Antibody variants against a DUF190 domain-containing protein

The target is a DUF190 domain-containing protein from Ideonella: MQGFQITIFTGEGRRHGHQTMGAWLLETVRQLGIRGATLSTGVEGIGRDGRLHSAHFFELADQPVTLTLVVTEAQWALLAQALTQAQADLFYVKVPAEFGVLGAPNPPA

The starting antibody Fv, numbered sequentially along each chain, is: VH: QITLKESGPTLVKPTQTLTLTCTFSGFSLSTLGMAVSWIRQPPGKALEWLASIDGETLKVYNPSLKSRLTVTKDTSKNQVVLTMTNMDPVDTATYYCARVYKLKFDYWGQGTLVTVSS VL: DIQMTQSPSSLSTSVGDRVTITCRASQDRDDALAWYQQKPGKAPKLLIYDADTLQSGVASRFSGSGSGTDFTFTISSLQPEDVATYFCQQVSSFPFTFGQGTKLEIK

Folding the sequences together gives this model.
């Protein structure tokens, strides 16, 4: 299958309305019918702001959060539009990808 | 009750511009993942997707026809409009509008036959 | 563009028979494939989406299977009202494309 691997970067303290940005992202992906998204939390990282982001209980910056998913071209069009419409202002990486399920039976010829 | 209906001229001459209106009810283009698409079917031939438009800024066109197609909307009237320039007899087809929700074309209008002849 | 090739182009069979129609995509299409029924003079009706999921209100004798490039549509026991043309459609990449159709008739 052809499409894209998408990685969206945010932080534990980022919010969209009453939700964390991560929770809002997962719900948006679910509402669009896109499957197979993973929300991950990093222990430490250097953000685009040049600051250390850490899970340590007394650090000044919040934990890094990423959303990773694979999408077809049509699914990406839906997701990108939803994020743009919501003015989420998120940094992302989009990489061309081939993806699928190993061990799935082939249909009869 | 979800309905869509195509309206516009049934006969156009070669080189003229076709304008078709899709009037729909029972759903909102403002719903996340909702779009309206235009599809045509020449007599006895396969369906051909033309364009899709959502409630915001997403417009997608079939690349083979992109230079001839414009899709617009009037959300206050629940209408989507297709404009196709430089019509030719090969464009004779039944034109449908359809609701697309999360990439499912689940409700279609009954279609309108547009004949292009000199 | 992704070409969708259906087989057979036409089929004539008897009430109660099992009907099988195939659709092949020119490129891998995970499960982003739909099946439609179209009766003469009518709009297409969505039967199956995501390759194998039955649309609400569609009779259970209709089913779909497959992934990747090879997809199958099945009517388990043909009924008189199933006389129609059947189409597949891919919805994974633009432009969205349809198969040429399979015309189903009863002997």

Every structure and effect described here comes from computational prediction, with nothing measured in a laboratory.

The first mutant combines heavy-chain Thr57Pro with light-chain Asp50Arg, and its predicted effect is strongly negative against the starting baseline. Thr57 originally hydrogen-bonds to target Gln81 and Asp50 grazes target Arg35, whereas the mutant cannot be placed reliably. Proline lacks threonine's hydrogen-bond donors, and arginine may repel Arg35, so either edit could be responsible.

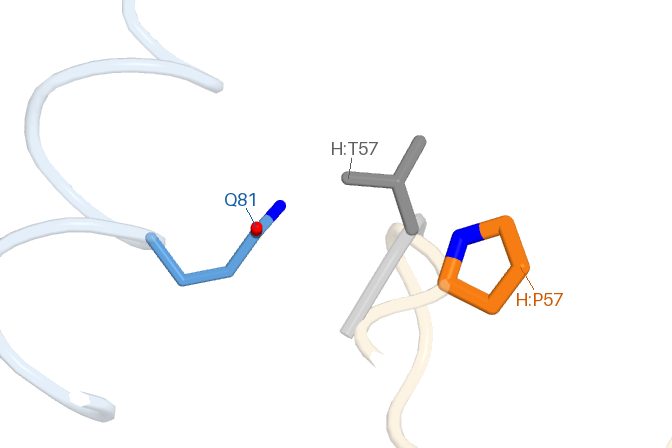
Heavy-chain Thr57Pro overlaid on the baseline pose near target Gln81, with the old side chain gray, the new one orange and target residues blue. Throughout, dashed lines are the polar contacts of just the one model drawn; only those that persist from model to model count as bonds in the text.

Light-chain Ala32Tyr has a positive predicted effect. Alanine makes no consistent contact, but tyrosine rests against target Met1, Thr72 and Gln75 and hydrogen-bonds to Gln75. Its ring probably fills vacant space while its hydroxyl suits the polar surroundings. This mutant becomes the baseline.

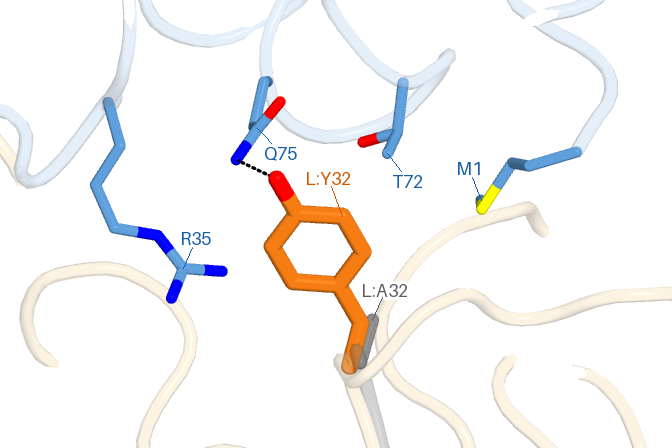
Light-chain Ala32Tyr with target Met1, Arg35, Thr72 and Gln75.

For heavy-chain Glu56Asp with light-chain Phe94Tyr, the predicted effect is negative. The shorter acid trades a hydrogen bond to target Gln85 for one to Gln81, touching both. Tyrosine retains phenylalanine's backbone hydrogen bond to target Glu73 and its contacts with Glu73, Ala74 and Ala77. These similar contacts leave the decline unexplained.

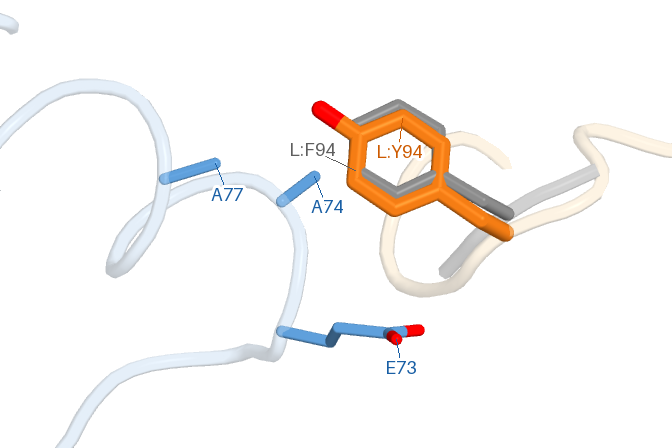
Light-chain Phe94Tyr with target Glu73, Ala74 and Ala77.

Heavy-chain Leu103Tyr gives a large negative predicted effect. This CDR-H3 leucine lies against Ala74, Gln75 and Leu78 on a target helix, and with tyrosine no dependable arrangement emerges. The spot seems fitted to leucine's size and shape.

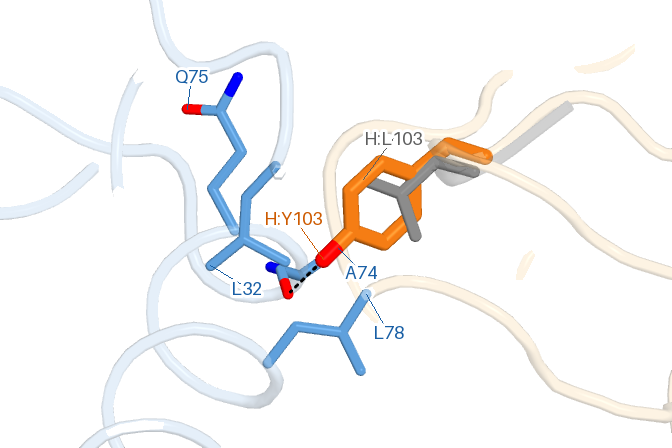
Heavy-chain Leu103Tyr with target Leu32, Ala74, Gln75 and Leu78.

With heavy-chain Leu103Val, the predicted effect is negative. Valine still reaches target Ala74 but loses Gln75 and Leu78, suggesting that a hydrophobic side chain here also needs sufficient length.

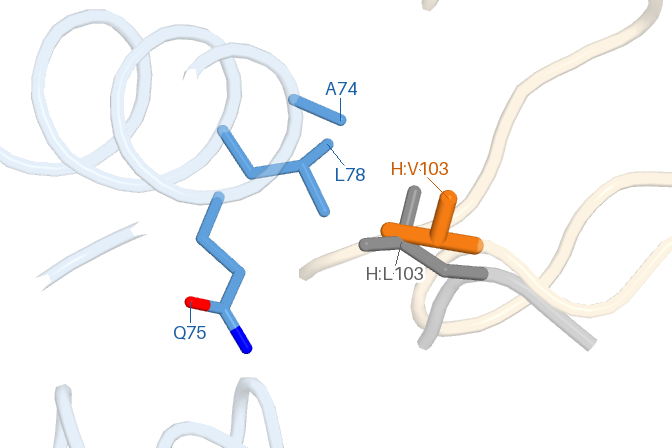
Heavy-chain Leu103Val with target Ala74, Gln75 and Leu78.

Pairing light-chain Asp28Tyr and Phe94Ile has a strongly negative predicted effect. In the baseline, Asp28 touches target Met1 and hydrogen-bonds to its backbone, while Phe94 covers target Glu73, Ala74 and Ala77. The mutant's placement is uncertain. Branched isoleucine may substitute poorly for a flat ring, but the two edits cannot be separated.

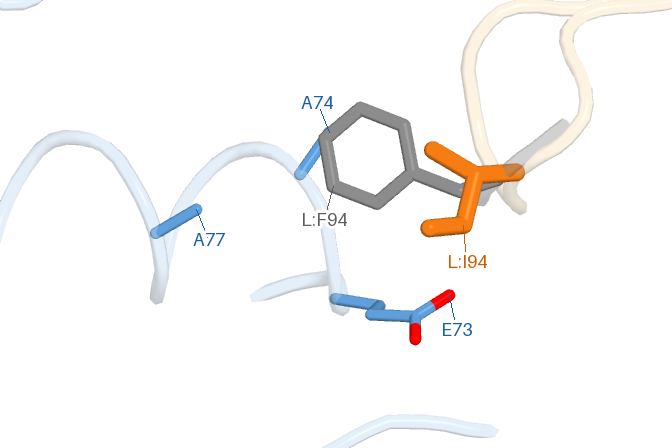
Light-chain Phe94Ile overlaid on the baseline pose, with target Glu73, Ala74 and Ala77.

The predicted effect of heavy-chain Leu103Gly with light-chain Asp31Glu is sharply negative. Leu103 ordinarily meets the target helix and Asp31 forms a salt bridge with target Arg35, but the mutant yields no trustworthy complex. Glycine removes the hydrophobic side chain, and glutamate keeps the charge at a longer reach. Either could contribute.

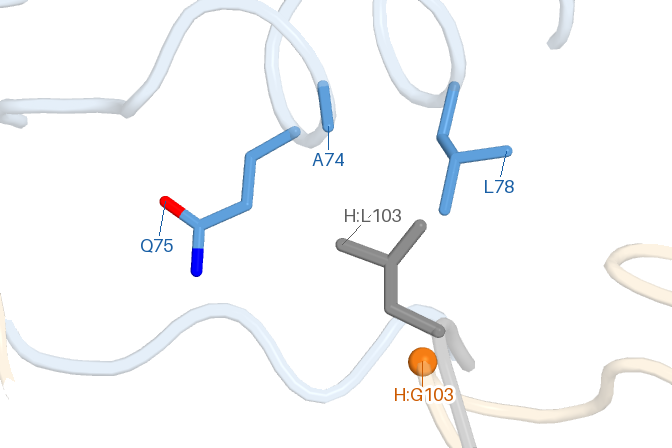
Heavy-chain Leu103Gly overlaid on the baseline pose, with target Ala74, Gln75 and Leu78.

Light-chain Asp28Phe is about neutral in predicted effect and is not retained. Aspartate's hydrogen bond and packing with target Met1 disappear, phenylalanine finds no stable partner, and light-chain Asp30 also leaves Met1. These contacts with the target's amino terminus therefore appear dispensable.

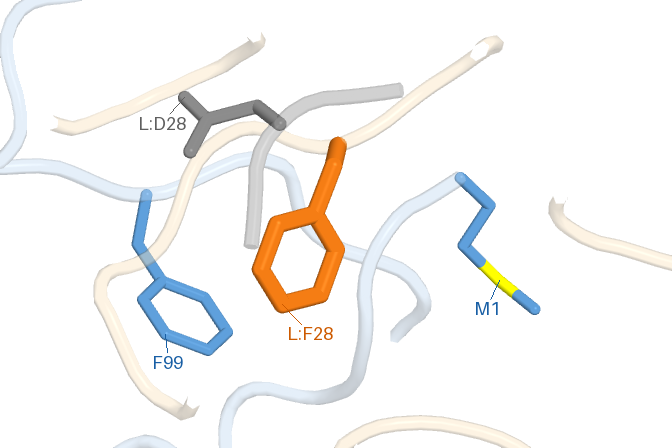
Light-chain Asp28Phe with target Met1 and Phe99.

Light-chain Ser92Tyr produces a large negative predicted effect. Serine sits against target Thr72, and its backbone hydrogen-bonds to Thr72 and to the backbones of target Glu73 and Ala74. With tyrosine the complex is poorly defined, plausibly because such a close approach of main chains leaves little room for a ring.

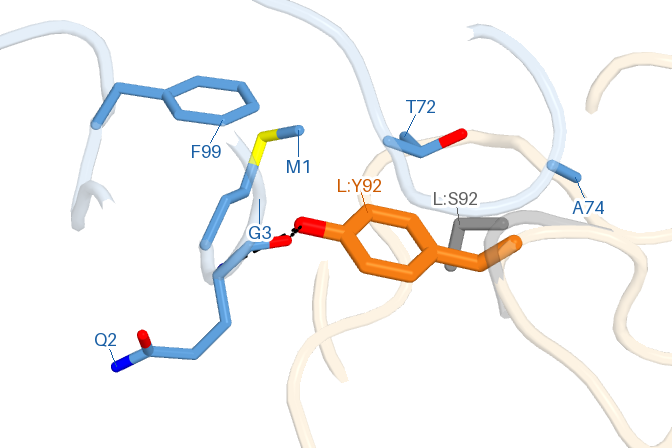
Light-chain Ser92Tyr with target Met1, Gln2, Gly3, Thr72, Ala74 and Phe99.

For light-chain Ser92Asp, the predicted effect is negative. Aspartate preserves serine's interactions and adds contact with target Met1, so the contacts alone do not account for the loss. A larger, charged group may be costly in this confined setting.

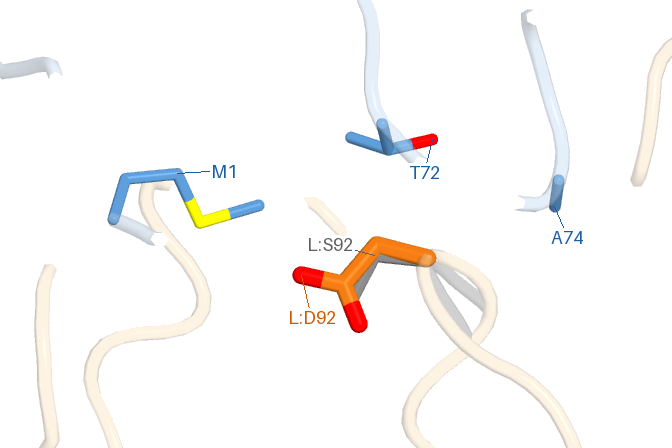
Light-chain Ser92Asp with target Met1, Thr72 and Ala74.

Together, heavy-chain Asp54Ile and Lys102Ser have a strongly positive predicted effect. Where Asp54 only brushes target Gln81, isoleucine settles against Leu78 and Gln81. Lys102 contacts target Leu32 and hydrogen-bonds to the backbone of target Gln31, whereas serine merely skims those residues and Leu78. The heavy-chain Ser30 backbone gains a hydrogen bond to target Gln85, while heavy-chain Glu56 loses its bond and packing there and heavy-chain Thr57 loses its bond to Gln81. Hydrophobic coverage of the helix may outweigh the lost polar interactions, although neither edit can be credited alone. Both join light-chain Tyr32 in the baseline.

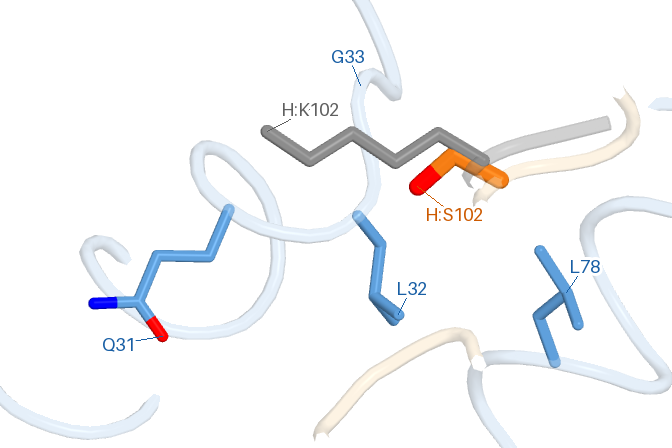
Heavy-chain Lys102Ser with target Gln31, Leu32, Gly33 and Leu78.

Heavy-chain Leu58Asp has a strongly negative predicted effect. Leucine spans target Ala77 and Gln81, but aspartate retains only Gln81. The likely cost is replacing nonpolar packing with a charge beside an alanine that cannot compensate for it.

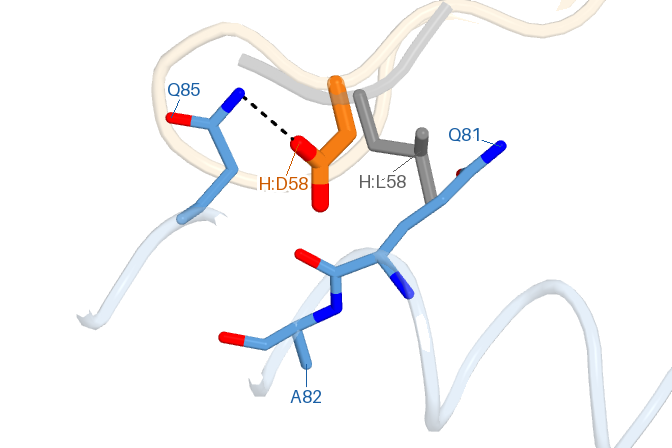
Heavy-chain Leu58Asp, with the baseline overlaid on the mutant pose, near target Gln81, Ala82 and Gln85.

With light-chain Asp30Glu, the predicted effect is essentially neutral, and the baseline stands. Packing against target Met1 gives way to glancing contact with Met1, Phe99 and Gly100, again suggesting that this edge contributes little.

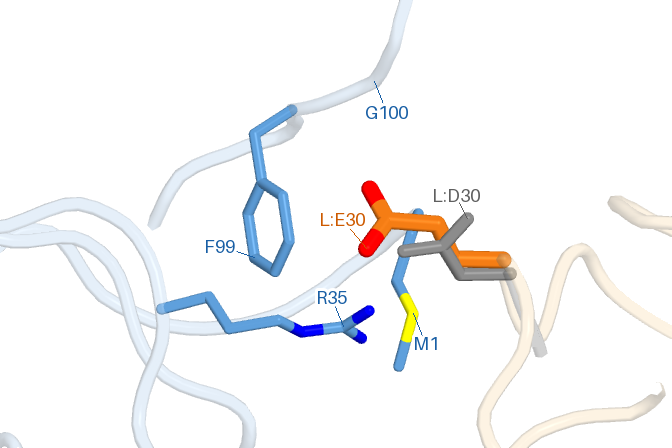
Light-chain Asp30Glu with target Met1, Arg35, Phe99 and Gly100.

The predicted effect of light-chain Phe94Asn is strongly negative. Phenylalanine lies across target Glu73, Ala74 and Ala77, with a backbone hydrogen bond to Glu73, whereas the mutant has no reliable orientation. A small polar amide probably cannot replace the ring's broad nonpolar face over the alanines.

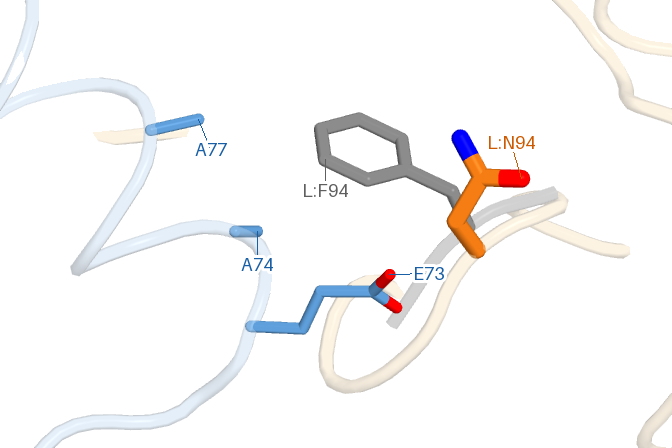
Light-chain Phe94Asn overlaid on the baseline pose, with target Glu73, Ala74 and Ala77.

Light-chain Ser93Ile brings a large negative predicted effect. Serine only grazes target Glu73 and Ala74, yet isoleucine leaves the complex unresolved. Direct contacts do not explain this, but a bulky, branched residue might distort CDR-L3 between Ser92 and Phe94, whose backbones both bond to the target.

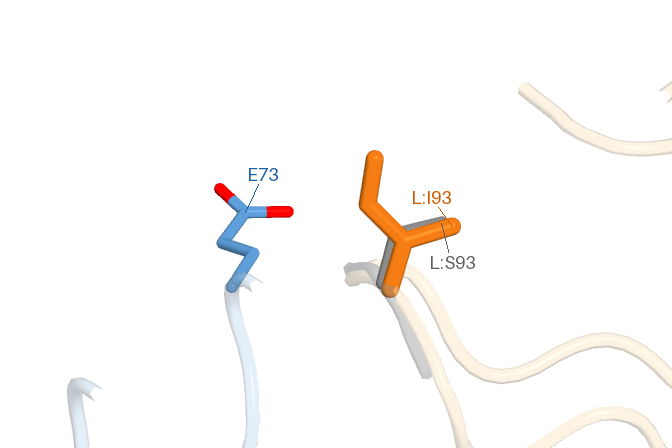
Light-chain Ser93Ile overlaid on the baseline pose, with target Glu73.

Combining heavy-chain Leu32Ala and Glu56Asp gives a roughly neutral predicted effect. Leucine's packing against target Thr28, Gln31, Leu32 and Ala82 dwindles to faint contact with the last three. Meanwhile Asp56 rests on target Gln85 and bonds to it through its own backbone, where glutamate hardly engages. Heavy-chain Ser102 also gains contact with target Leu32 and a hydrogen bond to the Gln31 backbone. Gains may offset losses, and neither edit is kept.

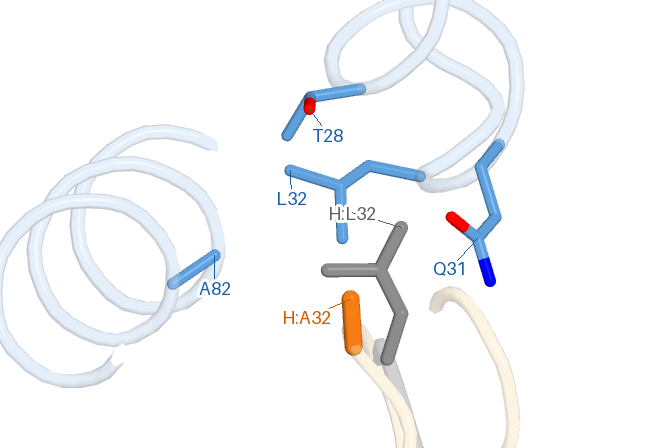
Heavy-chain Leu32Ala with target Thr28, Gln31, Leu32 and Ala82.

For heavy-chain Leu103Thr, the predicted effect is negative. Leucine's packing against target Ala74 and Leu78 becomes marginal, although heavy-chain Ser102 gains a hydrogen bond to the backbone of target Leu32. Threonine appears too short and polar for this patch.

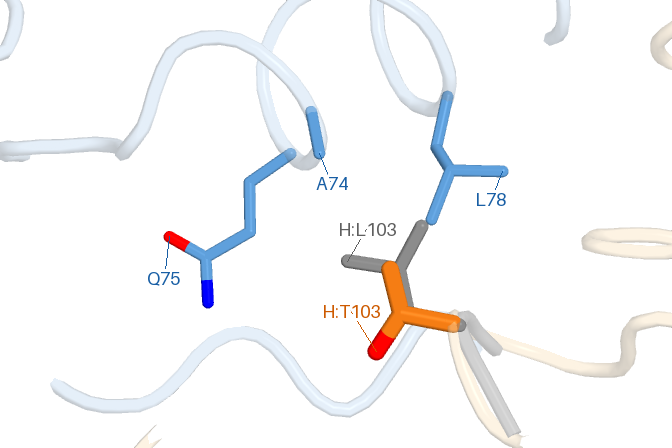
Heavy-chain Leu103Thr with target Ala74, Gln75 and Leu78.

The best design in the series carries light-chain Ala32Tyr and heavy-chain Asp54Ile and Lys102Ser, with a strongly positive predicted effect relative to the start and a confidently modelled interface. Its sequence is: VH: QITLKESGPTLVKPTQTLTLTCTFSGFSLSTLGMAVSWIRQPPGKALEWLASIIGETLKVYNPSLKSRLTVTKDTSKNQVVLTMTNMDPVDTATYYCARVYSLKFDYWGQGTLVTVSS VL: DIQMTQSPSSLSTSVGDRVTITCRASQDRDDYLAWYQQKPGKAPKLLIYDADTLQSGVASRFSGSGSGTDFTFTISSLQPEDVATYFCQQVSSFPFTFGQGTKLEIK

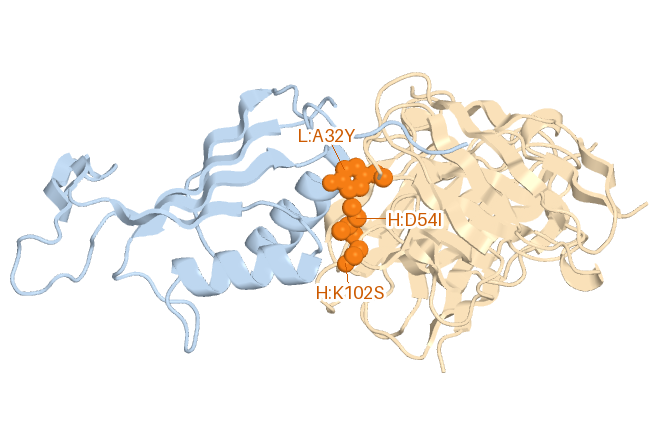
The final complex, with the target pale blue, the antibody pale orange and side chains that differ from the start as orange spheres.

The predictions favor a binder that covers the target helix around Ala74, Ala77, Leu78 and Gln81 with well-fitted nonpolar side chains: leucine at heavy-chain 58 and 103 and phenylalanine at light-chain 94, alongside the unvaried light-chain Phe96. Heavy-chain Ile54 and Ser102 are favored as a pair. Where that helix begins, small serines at light-chain 92 and 93 appear to allow close backbone hydrogen bonding, and tyrosine at light-chain 32 reaches target Met1, Thr72 and Gln75. The final design also retains the salt bridge between light-chain Asp31 and target Arg35, though its contribution is not isolated.

The predictions disfavor shortening or enlarging heavy-chain Leu103, placing an acid at heavy-chain 58 or light-chain 92, adding bulk at light-chain 92 or 93, and replacing light-chain Phe94 with a small polar residue. Light-chain 28 and 30 tolerate the single edits tried, but offer no predicted gain.